Q: How does an antibody grip a surface where aromatic and aliphatic side chains lie among charges of both signs? The target is a cyclic nucleotide-binding protein from Desulfobacter.

Target sequence: MDSSAACLSKSIIFSGLDARDVEALVPLFSRWVVVPGDVLAQAGHSAQFFFLLEEGTLLVAMEEGRAVVFNRPGDFAGLSMVSLNGTNTATITVLEKGAVWVVSCRDILDLTSHDTQVADTIMNGWQQFFAEKAPFCSNPA

Starting antibody Fv: VH: QVQLQQSGAELMKPGASVKISCKATGYTFRYSTTEWVKQRPGHGLEWIGEINQQNGKTHYNEKFKGKATFTADKSSNTAYMQLSSLTSEDSAVYYCARLEESPELSIYYWGQGTSVTVSS VL: DIKMTQSPSSMYASLGERVTITCKASQDINNNLNWFQQKPGKSPKTLIYRASSLFDGVPSRFSGSGSGQDYSLTISSLEYEDMGIYYCLQDFRYPLTFGSGTKLEIK

Modelled complex:
Amino acid sequence: MDSSAACLSKSIIFSGLDARDVEALVPLFSRWVVVPGDVLAQAGHSAQFFFLLEEGTLLVAMEEGRAVVFNRPGDFAGLSMVSLNGTNTATITVLEKGAVWVVSCRDILDLTSHDTQVADTIMNGWQQFFAEKAPFCSNPA
Amino acid sequence: QVQLQQSGAELMKPGASVKISCKATGYTFRYSTTEWVKQRPGHGLEWIGEINQQNGKTHYNEKFKGKATFTADKSSNTAYMQLSSLTSEDSAVYYCARLEESPELSIYYWGQGTSVTVSS
Amino acid sequence: DIKMTQSPSSMYASLGERVTITCKASQDINNNLNWFQQKPGKSPKTLIYRASSLFDGVPSRFSGSGSGQDYSLTISSLEYEDMGIYYCLQDFRYPLTFGSGTKLEIK
């Protein structure tokens, strides 16, 4: 049985967390097997989850025809996680069969609201990930 | 589309424990949680806590820690709440509300309620 | 904890009247607001999710609006079947918190 711990350890977004904080995150994730054509998030709809890629390929489609492909274990999708307006800024679809680890935005906000260091670490990792994977994309609101 | 059926009304003595069930039928999404809600006569709705149906993680309102305990049975699509050490303050109608989420929807479906009466 | 201040606590309105009920959150809840209707002796039913999305089967005279901390439920033309108690719920942060409710009666 795969654990989210291995996938979390590969993610830039969570790489700055110590072992205790990672242990708090691991149980919040649920594993979904995904197949091509699955829609994990739809732009303009209520933001509910973010996704940590274990295996497979995701297409993150943004405004004006811009898109980014996520295909490395530990890649993070769910760009509206830090959004203040509560809606997805992109549509996320599955291109290749695989698995993702899923956590609710509310669980992450709950964890980060009690520890500003954890919140800062995740935000820094998110900015780094976005700069590496999507330098030409709009930042979430 | 999702229907929730709660267990029937309970008349209980002080100090006893009661277990309320909430069974879901119909299509369920990959992500769902069961919320438990208390409503006393003349009072509004009060959130007790929730259980994630996929991974079993719980969150409790601090007021109900030690009073309420949640469990879930994935195979029967049923959530449970146990209330312990009952007092007259626990007399209320208890609702389950199942949050079902998909890319398009984020909807609470409500059970019919379970009346718990704690006699003196 | 996020406090939800719902107003008015009760109101009387005439058939066909436009009715507005408000909920104010003590902090930004990013449109994570739900509206429920509870008729006497019945369980709550979902009307609106995510501040403004109308649930299937809910009459189009109901609408939700707002953002940040300030949210409203509007009934464009009141009908007899709309009597009951209305609640908002924020589900942005734990603990989840309800507004205190608005009892709507027709005079």

A: It has to cover the nonpolar patches while finding partners for the polar groups it buries. Every structure and effect here is predicted by a model, with no binding measured. H: and L: mark the antibody's heavy and light chains, target residues have no prefix, and numbering runs sequentially along each chain.

Q: With the starting design as the current lead, what does H:Y31V/H:Y108W do?

A: H:Y31 in CDR-H1 rests against W32, F49 and S104, while H:Y108 in CDR-H3 grazes R106. Predicted affinity falls sharply, and no reliable pose emerges. Valine may be too small to cover the aromatic patch, though the bulkier tryptophan could also contribute.

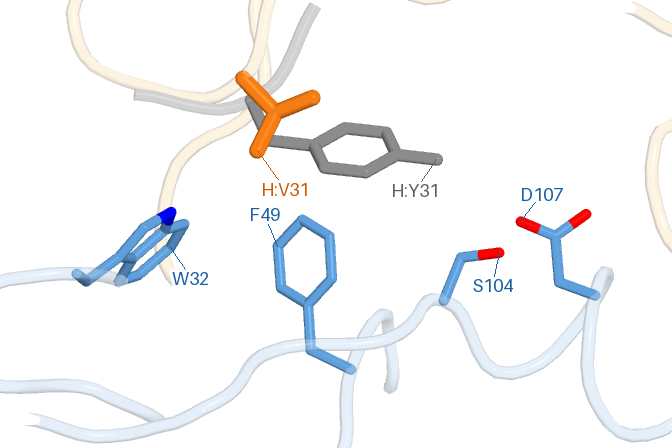
H:Y31V overlaid on the lead's pose near W32, F49 and S104, with the old side chain gray, the new one orange and target residues blue. The close-ups each come from a single predicted structure, whose polar contacts are dashed; the discussion ignores those that don't recur across predictions.

Q: What about H:R30L/H:N55Y?

A: H:R30 in CDR-H1 lies against W32, hydrogen-bonds to the V33 backbone and forms a salt bridge with D38. H:N55 in CDR-H2 hydrogen-bonds to S30. The candidate is far inferior by the score and cannot be placed with confidence. Leucine cannot supply arginine's polar contacts, and tyrosine may crowd its site.

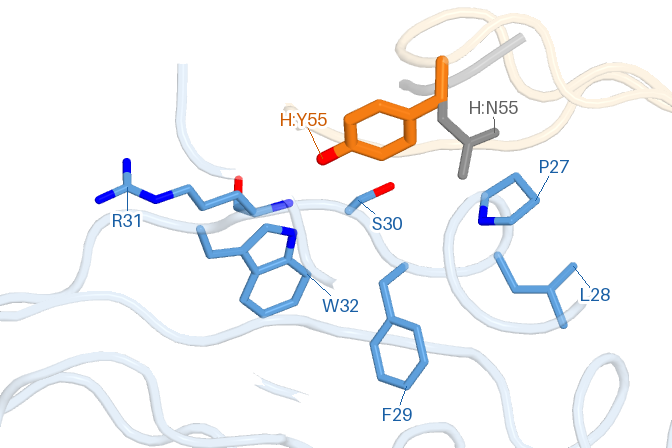
H:N55Y overlaid on the lead's pose beside P27 through W32.

Q: And H:R30D/H:S106N?

A: This changes the same arginine along with H:S106 in CDR-H3, which brushes Q48. The pair is computed to be strongly unfavorable, leaving the binding mode uncertain. Aspartate near D38 plausibly turns attraction into repulsion.

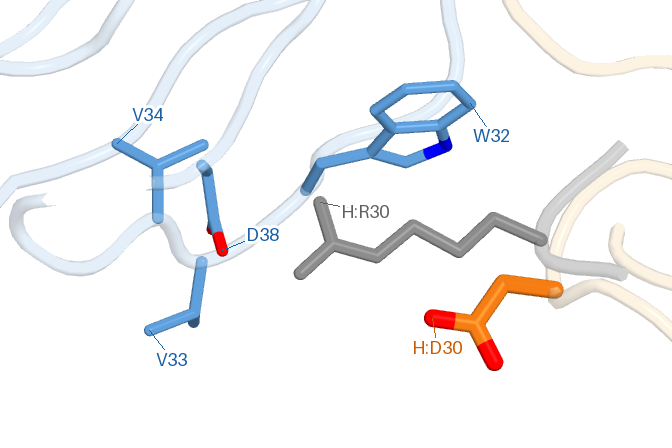
H:R30D overlaid on the lead's pose near W32, V33 and D38.

Q: How does H:N55L/L:Y94L fare?

A: H:N55 bonds to S30, and L:Y94 in CDR-L3 hydrogen-bonds to R106 and D107 while leaning on R106 and D110. There is a large fall in predicted affinity, with no dependable pose. Leucine side chains cannot hydrogen-bond, which could matter at either position.

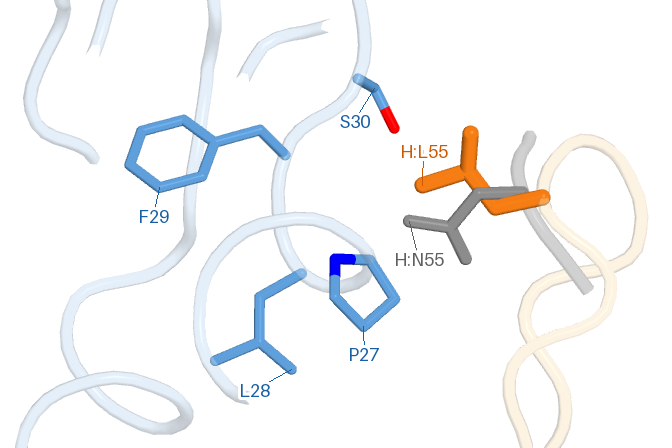
H:N55L overlaid on the lead's pose beside P27 through S30.

Q: What happens with H:E50F/H:P103D?

A: H:E50 in CDR-H2 forms a salt bridge with R106. H:P103 in CDR-H3 sits against V39 and L40, its backbone bonded to H45. By the score this candidate is much inferior, and its placement is unresolved. It probably suffers from removing a countercharge, putting a charge against nonpolar residues, or both.

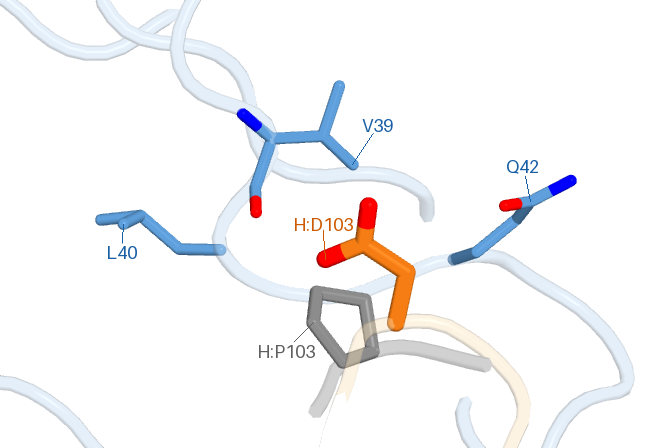
H:P103D overlaid on the lead's pose near V39, L40 and Q42.

Q: What about H:E101Q/H:L105I, both in CDR-H3?

A: H:E101 lies against Q48 and F49, whereas H:L105 has no consistent target contact. Predicted affinity rises, and this becomes the current lead. H:Q101 stays on F49 and now hydrogen-bonds to Q48. Elsewhere, H:N55 bonds to the P27 backbone, H:P103 reaches W32, and H:E104 takes over from H:P103 in bonding to H45.

A neutral amide can donate hydrogen bonds and is probably easier to bury beside a phenyl ring than a carboxylate, but the two replacements' contributions cannot be separated.

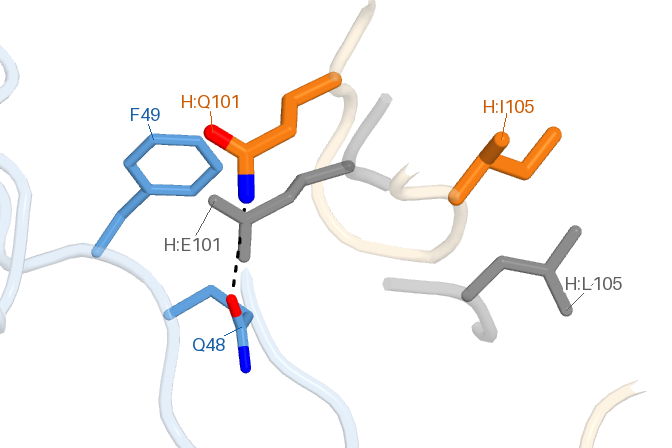
H:E101Q/H:L105I with Q48 and F49.

Q: From that lead, what does H:K57V/L:F92Y do?

A: H:K57 in CDR-H2 touches L28, and L:F92 in CDR-L3 touches L109. The pair is computed to be favorable, so both join the current lead. H:V57 covers P27 as well as L28, L:Y92 stays on L109, and L:R93 regains contact with L109. A compact nonpolar side chain may suit the proline and leucine better than lysine does, although the tyrosine could share the credit.

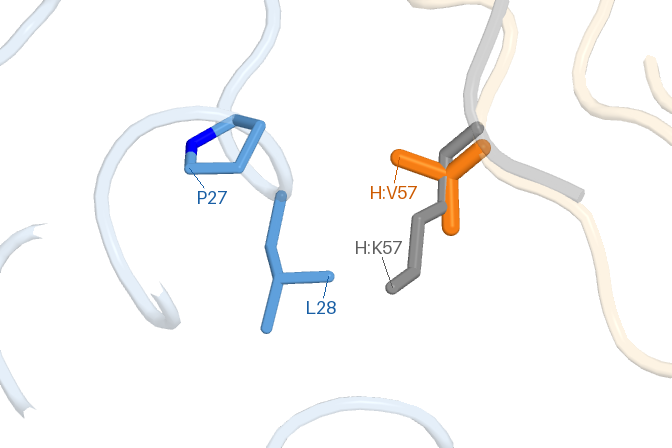
H:K57V with P27 and L28.

Q: And H:N55D/L:R93W?

A: H:N55 now bonds to the backbone of P27 and L28, and L:R93 in CDR-L3 rests on L109. Predicted affinity falls steeply, and no pose is trustworthy. Aspartate lacks the amide hydrogens that backbone carbonyls would need, and tryptophan may not fit against the target's helix.

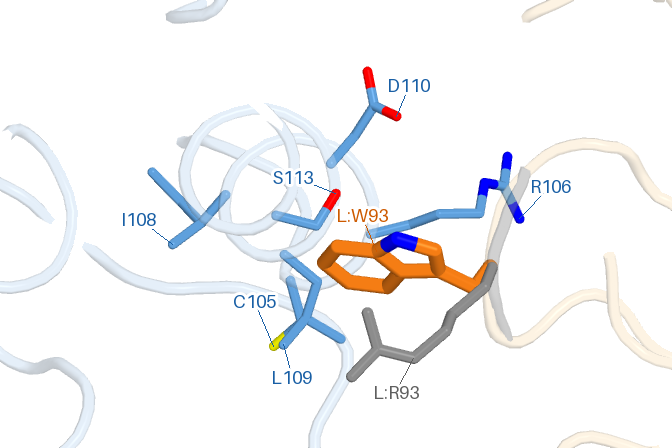
L:R93W overlaid on the lead's pose near R106, L109, D110 and S113.

Q: How does H:V57I/L:D91V compare?

A: H:V57 covers P27 and L28, while L:D91 in CDR-L3 bonds through its backbone to R106. The candidate is far inferior by the score, without a convincing pose. Valine retains the backbone groups, so that bond alone does not explain it. Lost negative charge near R106 or crowding by isoleucine might.

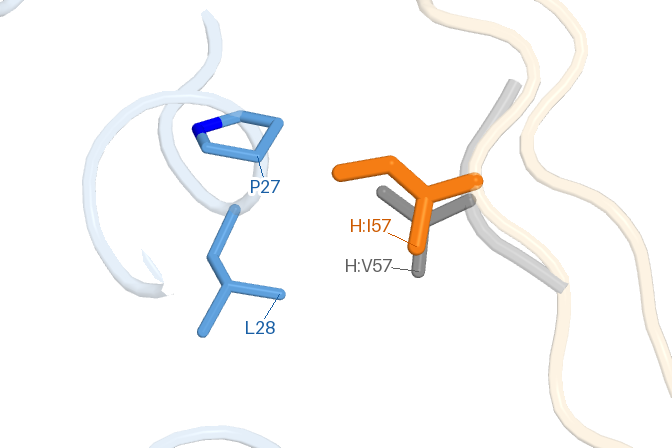
H:V57I overlaid on the lead's pose beside P27 and L28.

Q: What comes of H:Y31D/L:Y94D?

A: In the current lead, H:Y31 touches F49 and L:Y94 engages R106, D107 and D110. The change is computed to be highly unfavorable, and the complex has no reliable arrangement. Both rings' packing surfaces are gone, and the target's aspartates may repel the added charge.

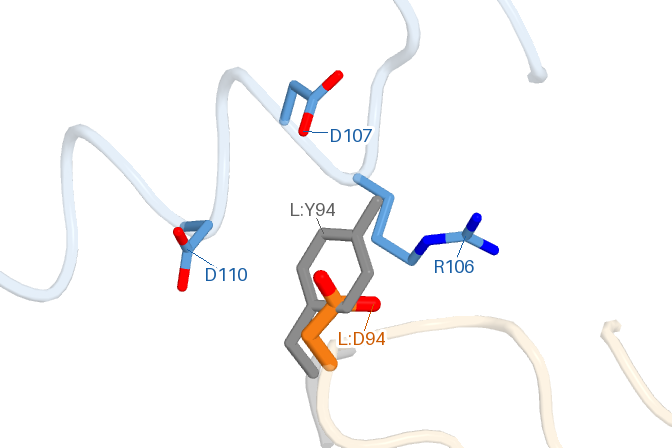
L:Y94D overlaid on the lead's pose near R106, D107 and D110.

Q: What about H:N55R/H:S106E?

A: H:N55 holds the P27 and L28 backbone, and H:S106 just reaches Q48. Predicted affinity falls a long way. H:R55 lies on F29 and S30, while H:E106 bonds to S46 and touches Q48. Further hydrogen bonds form to S46 and Q48, but H:V57 loses L28, H:P103 loses W32 and H:E104 loses its bond to H45. The new contacts apparently do not repay those displaced.

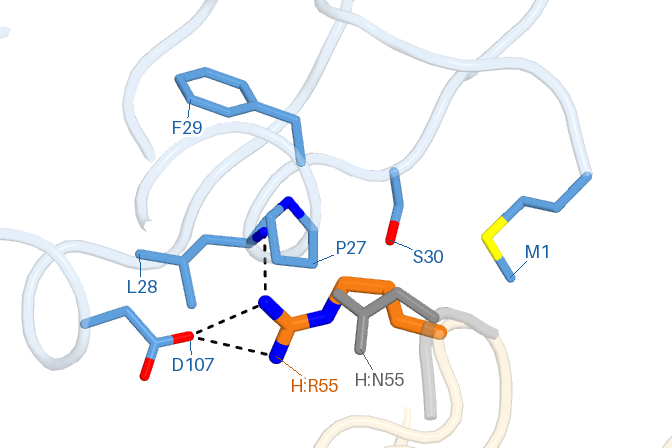
H:N55R with P27, L28, F29 and S30.

Q: And H:Q101E/H:S102Y?

A: H:Q101 bonds to Q48 and lies on F49, which its CDR-H3 neighbor H:S102 only skims. This candidate is greatly inferior by the score and yields no credible pose. Restoring glutamate may undo the amide's pairing, but the starting design accommodates glutamate, so crowding by tyrosine is also plausible.

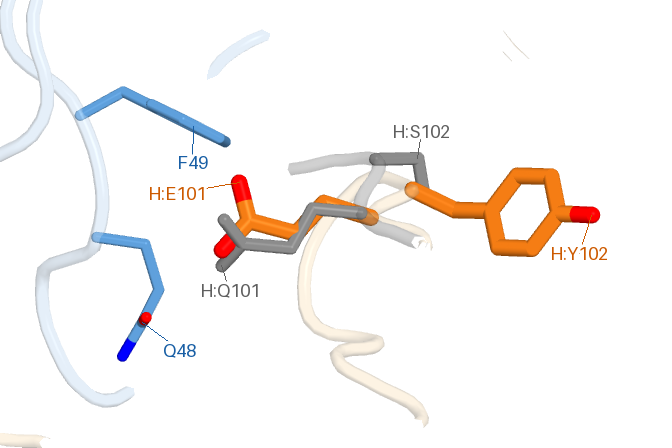
H:Q101E/H:S102Y overlaid on the lead's pose near Q48 and F49.

Q: What does H:P103A/L:N30F do?

A: H:P103 contacts W32 and L40. L:N30 in CDR-L1 lies against N85 and G86, with a backbone bond to S46. Predicted affinity is essentially unchanged, so the current lead stays. H:A103 settles against V39, L40 and A41, and L:F30 keeps the asparagine's contacts. H:N55 trades P27 for S30, while H:V57 loses P27 and H:E104 its bond to H45. Both replacements seem tolerated, unless opposing effects cancel.

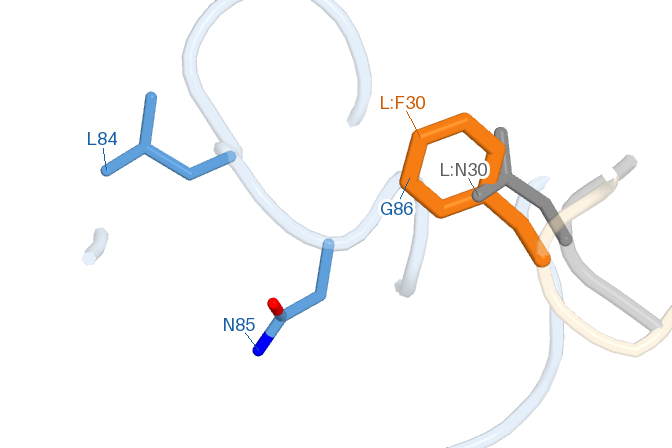
L:N30F with L84, N85 and G86.

Q: How about L:R50L/L:Y94D?

A: L:R50 in CDR-L2 rests on Q48, and L:Y94 spans R106, D107 and D110. The pair is computed to be very unfavorable. L:L50 still touches Q48, and L:D94 forms a salt bridge with R106 but sits close to D110. H:E50 also ends up near D107, and hydrogen bonds to L28, S46 and Q48 disappear. Repulsion and lost bonds likely outweigh the new bridge.

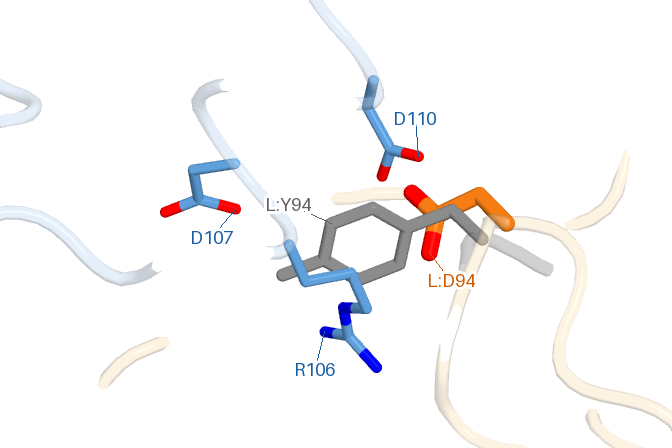
L:Y94D with R106, D107 and D110.

Q: What is the result of L:N30S/L:Y92V?

A: L:N30 contacts S46, N85 and G86, and L:Y92 leans on L109. Predicted affinity falls, though less severely than for the previous candidate. L:S30 keeps the S46 bond and exchanges its packing for a hydrogen bond to the N85 backbone. L:V92 scarcely reaches R106 or L109. Reduced packing at either position is a likely cause.

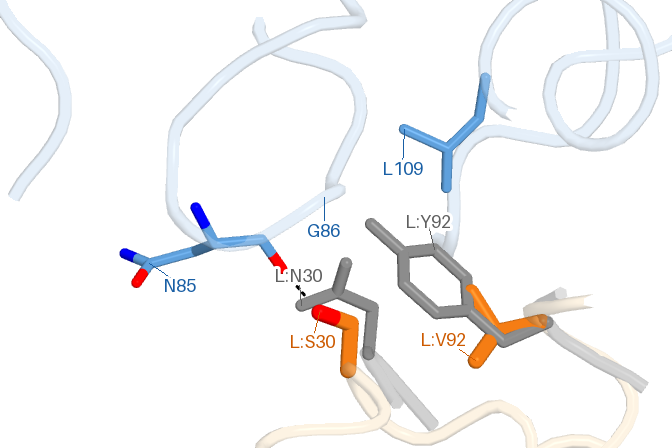
L:N30S/L:Y92V with N85, G86 and L109.

Q: And L:R50S/L:D91R?

A: L:R50 touches Q48, and the L:D91 backbone bonds to R106. The score marks this candidate as far inferior, and its pose is indeterminate. The new arginine may repel or crowd R106, while serine may be too short to reach Q48.

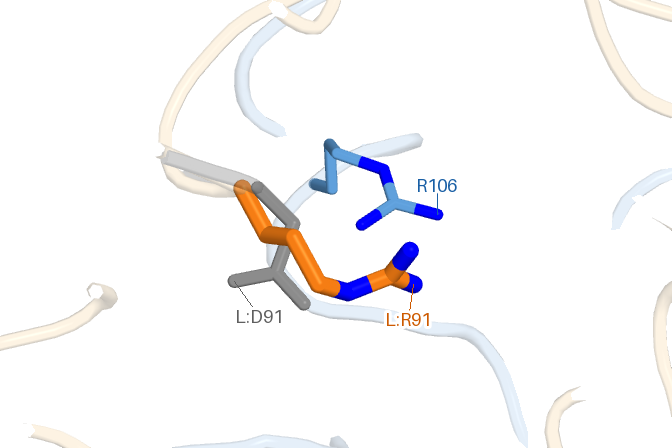
L:D91R overlaid on the lead's pose beside R106.

Q: What happens with H:Q101R/H:P103A?

A: H:Q101 engages Q48 and F49, and H:P103 sits on W32 and L40. Predicted affinity falls heavily. The antibody adopts a different pose, with H:R101 forming salt bridges to D18 and D21 and H:A103 grazing D115 and Q117. Since H:P103A is tolerated alongside L:N30F, the long, charged arginine is the likelier cause.

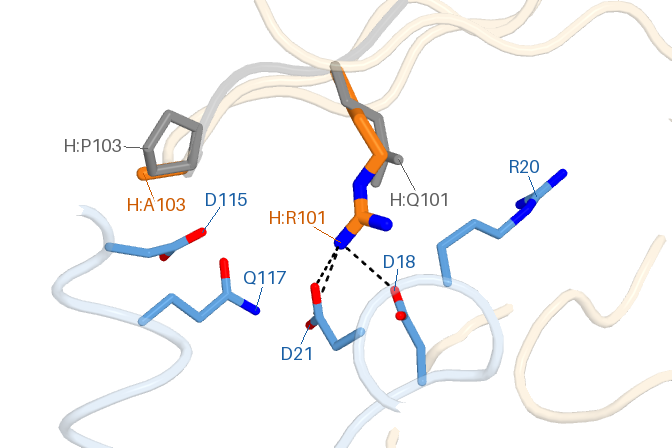
H:Q101R/H:P103A near D18, D21, D115 and Q117, with the lead overlaid on the candidate's pose.

Q: Which design is best overall?

A: The one carrying H:K57V/H:E101Q/H:L105I/L:F92Y. It is far superior to the start by the score, and its interface is predicted with moderate confidence.

Its sequence: VH: QVQLQQSGAELMKPGASVKISCKATGYTFRYSTTEWVKQRPGHGLEWIGEINQQNGVTHYNEKFKGKATFTADKSSNTAYMQLSSLTSEDSAVYYCARLEQSPEISIYYWGQGTSVTVSS VL: DIKMTQSPSSMYASLGERVTITCKASQDINNNLNWFQQKPGKSPKTLIYRASSLFDGVPSRFSGSGSGQDYSLTISSLEYEDMGIYYCLQDYRYPLTFGSGTKLEIK

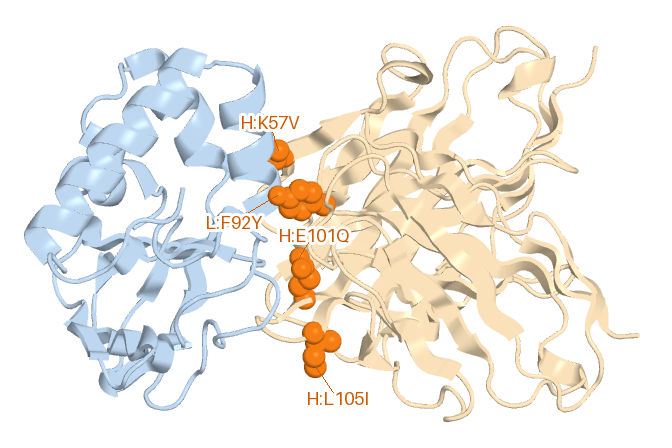
The whole final complex, with the target pale blue, the antibody pale orange and side chains that differ from the start as orange spheres.

Q: What does this target want from a binder?

A: Replacements come in pairs, so preferences at single positions are inferences. Around R106, D107 and D110, the predictions favor a countercharge at H:50, hydrogen bonding from H:H59 and the L:D91 backbone, and a tyrosine at L:94 that both packs and bonds. Nearby L109 appears to suit an aromatic ring at L:92, supported by L:R93.

Across W32, L40, Q48 and F49, they favor arginine at H:30, an aromatic ring at H:31, a neutral amide at H:101 and a small nonpolar residue at H:103. At P27 and L28, they favor valine at H:57 for packing and asparagine at H:55 for bonding to the backbone.

They disfavor shrinking the contacting aromatics, adding acids near D38, D110 or the nonpolar patches, and placing arginine at L:91 or H:101. A new salt bridge is no guarantee of higher predicted affinity when the surrounding packing and hydrogen bonds are disturbed.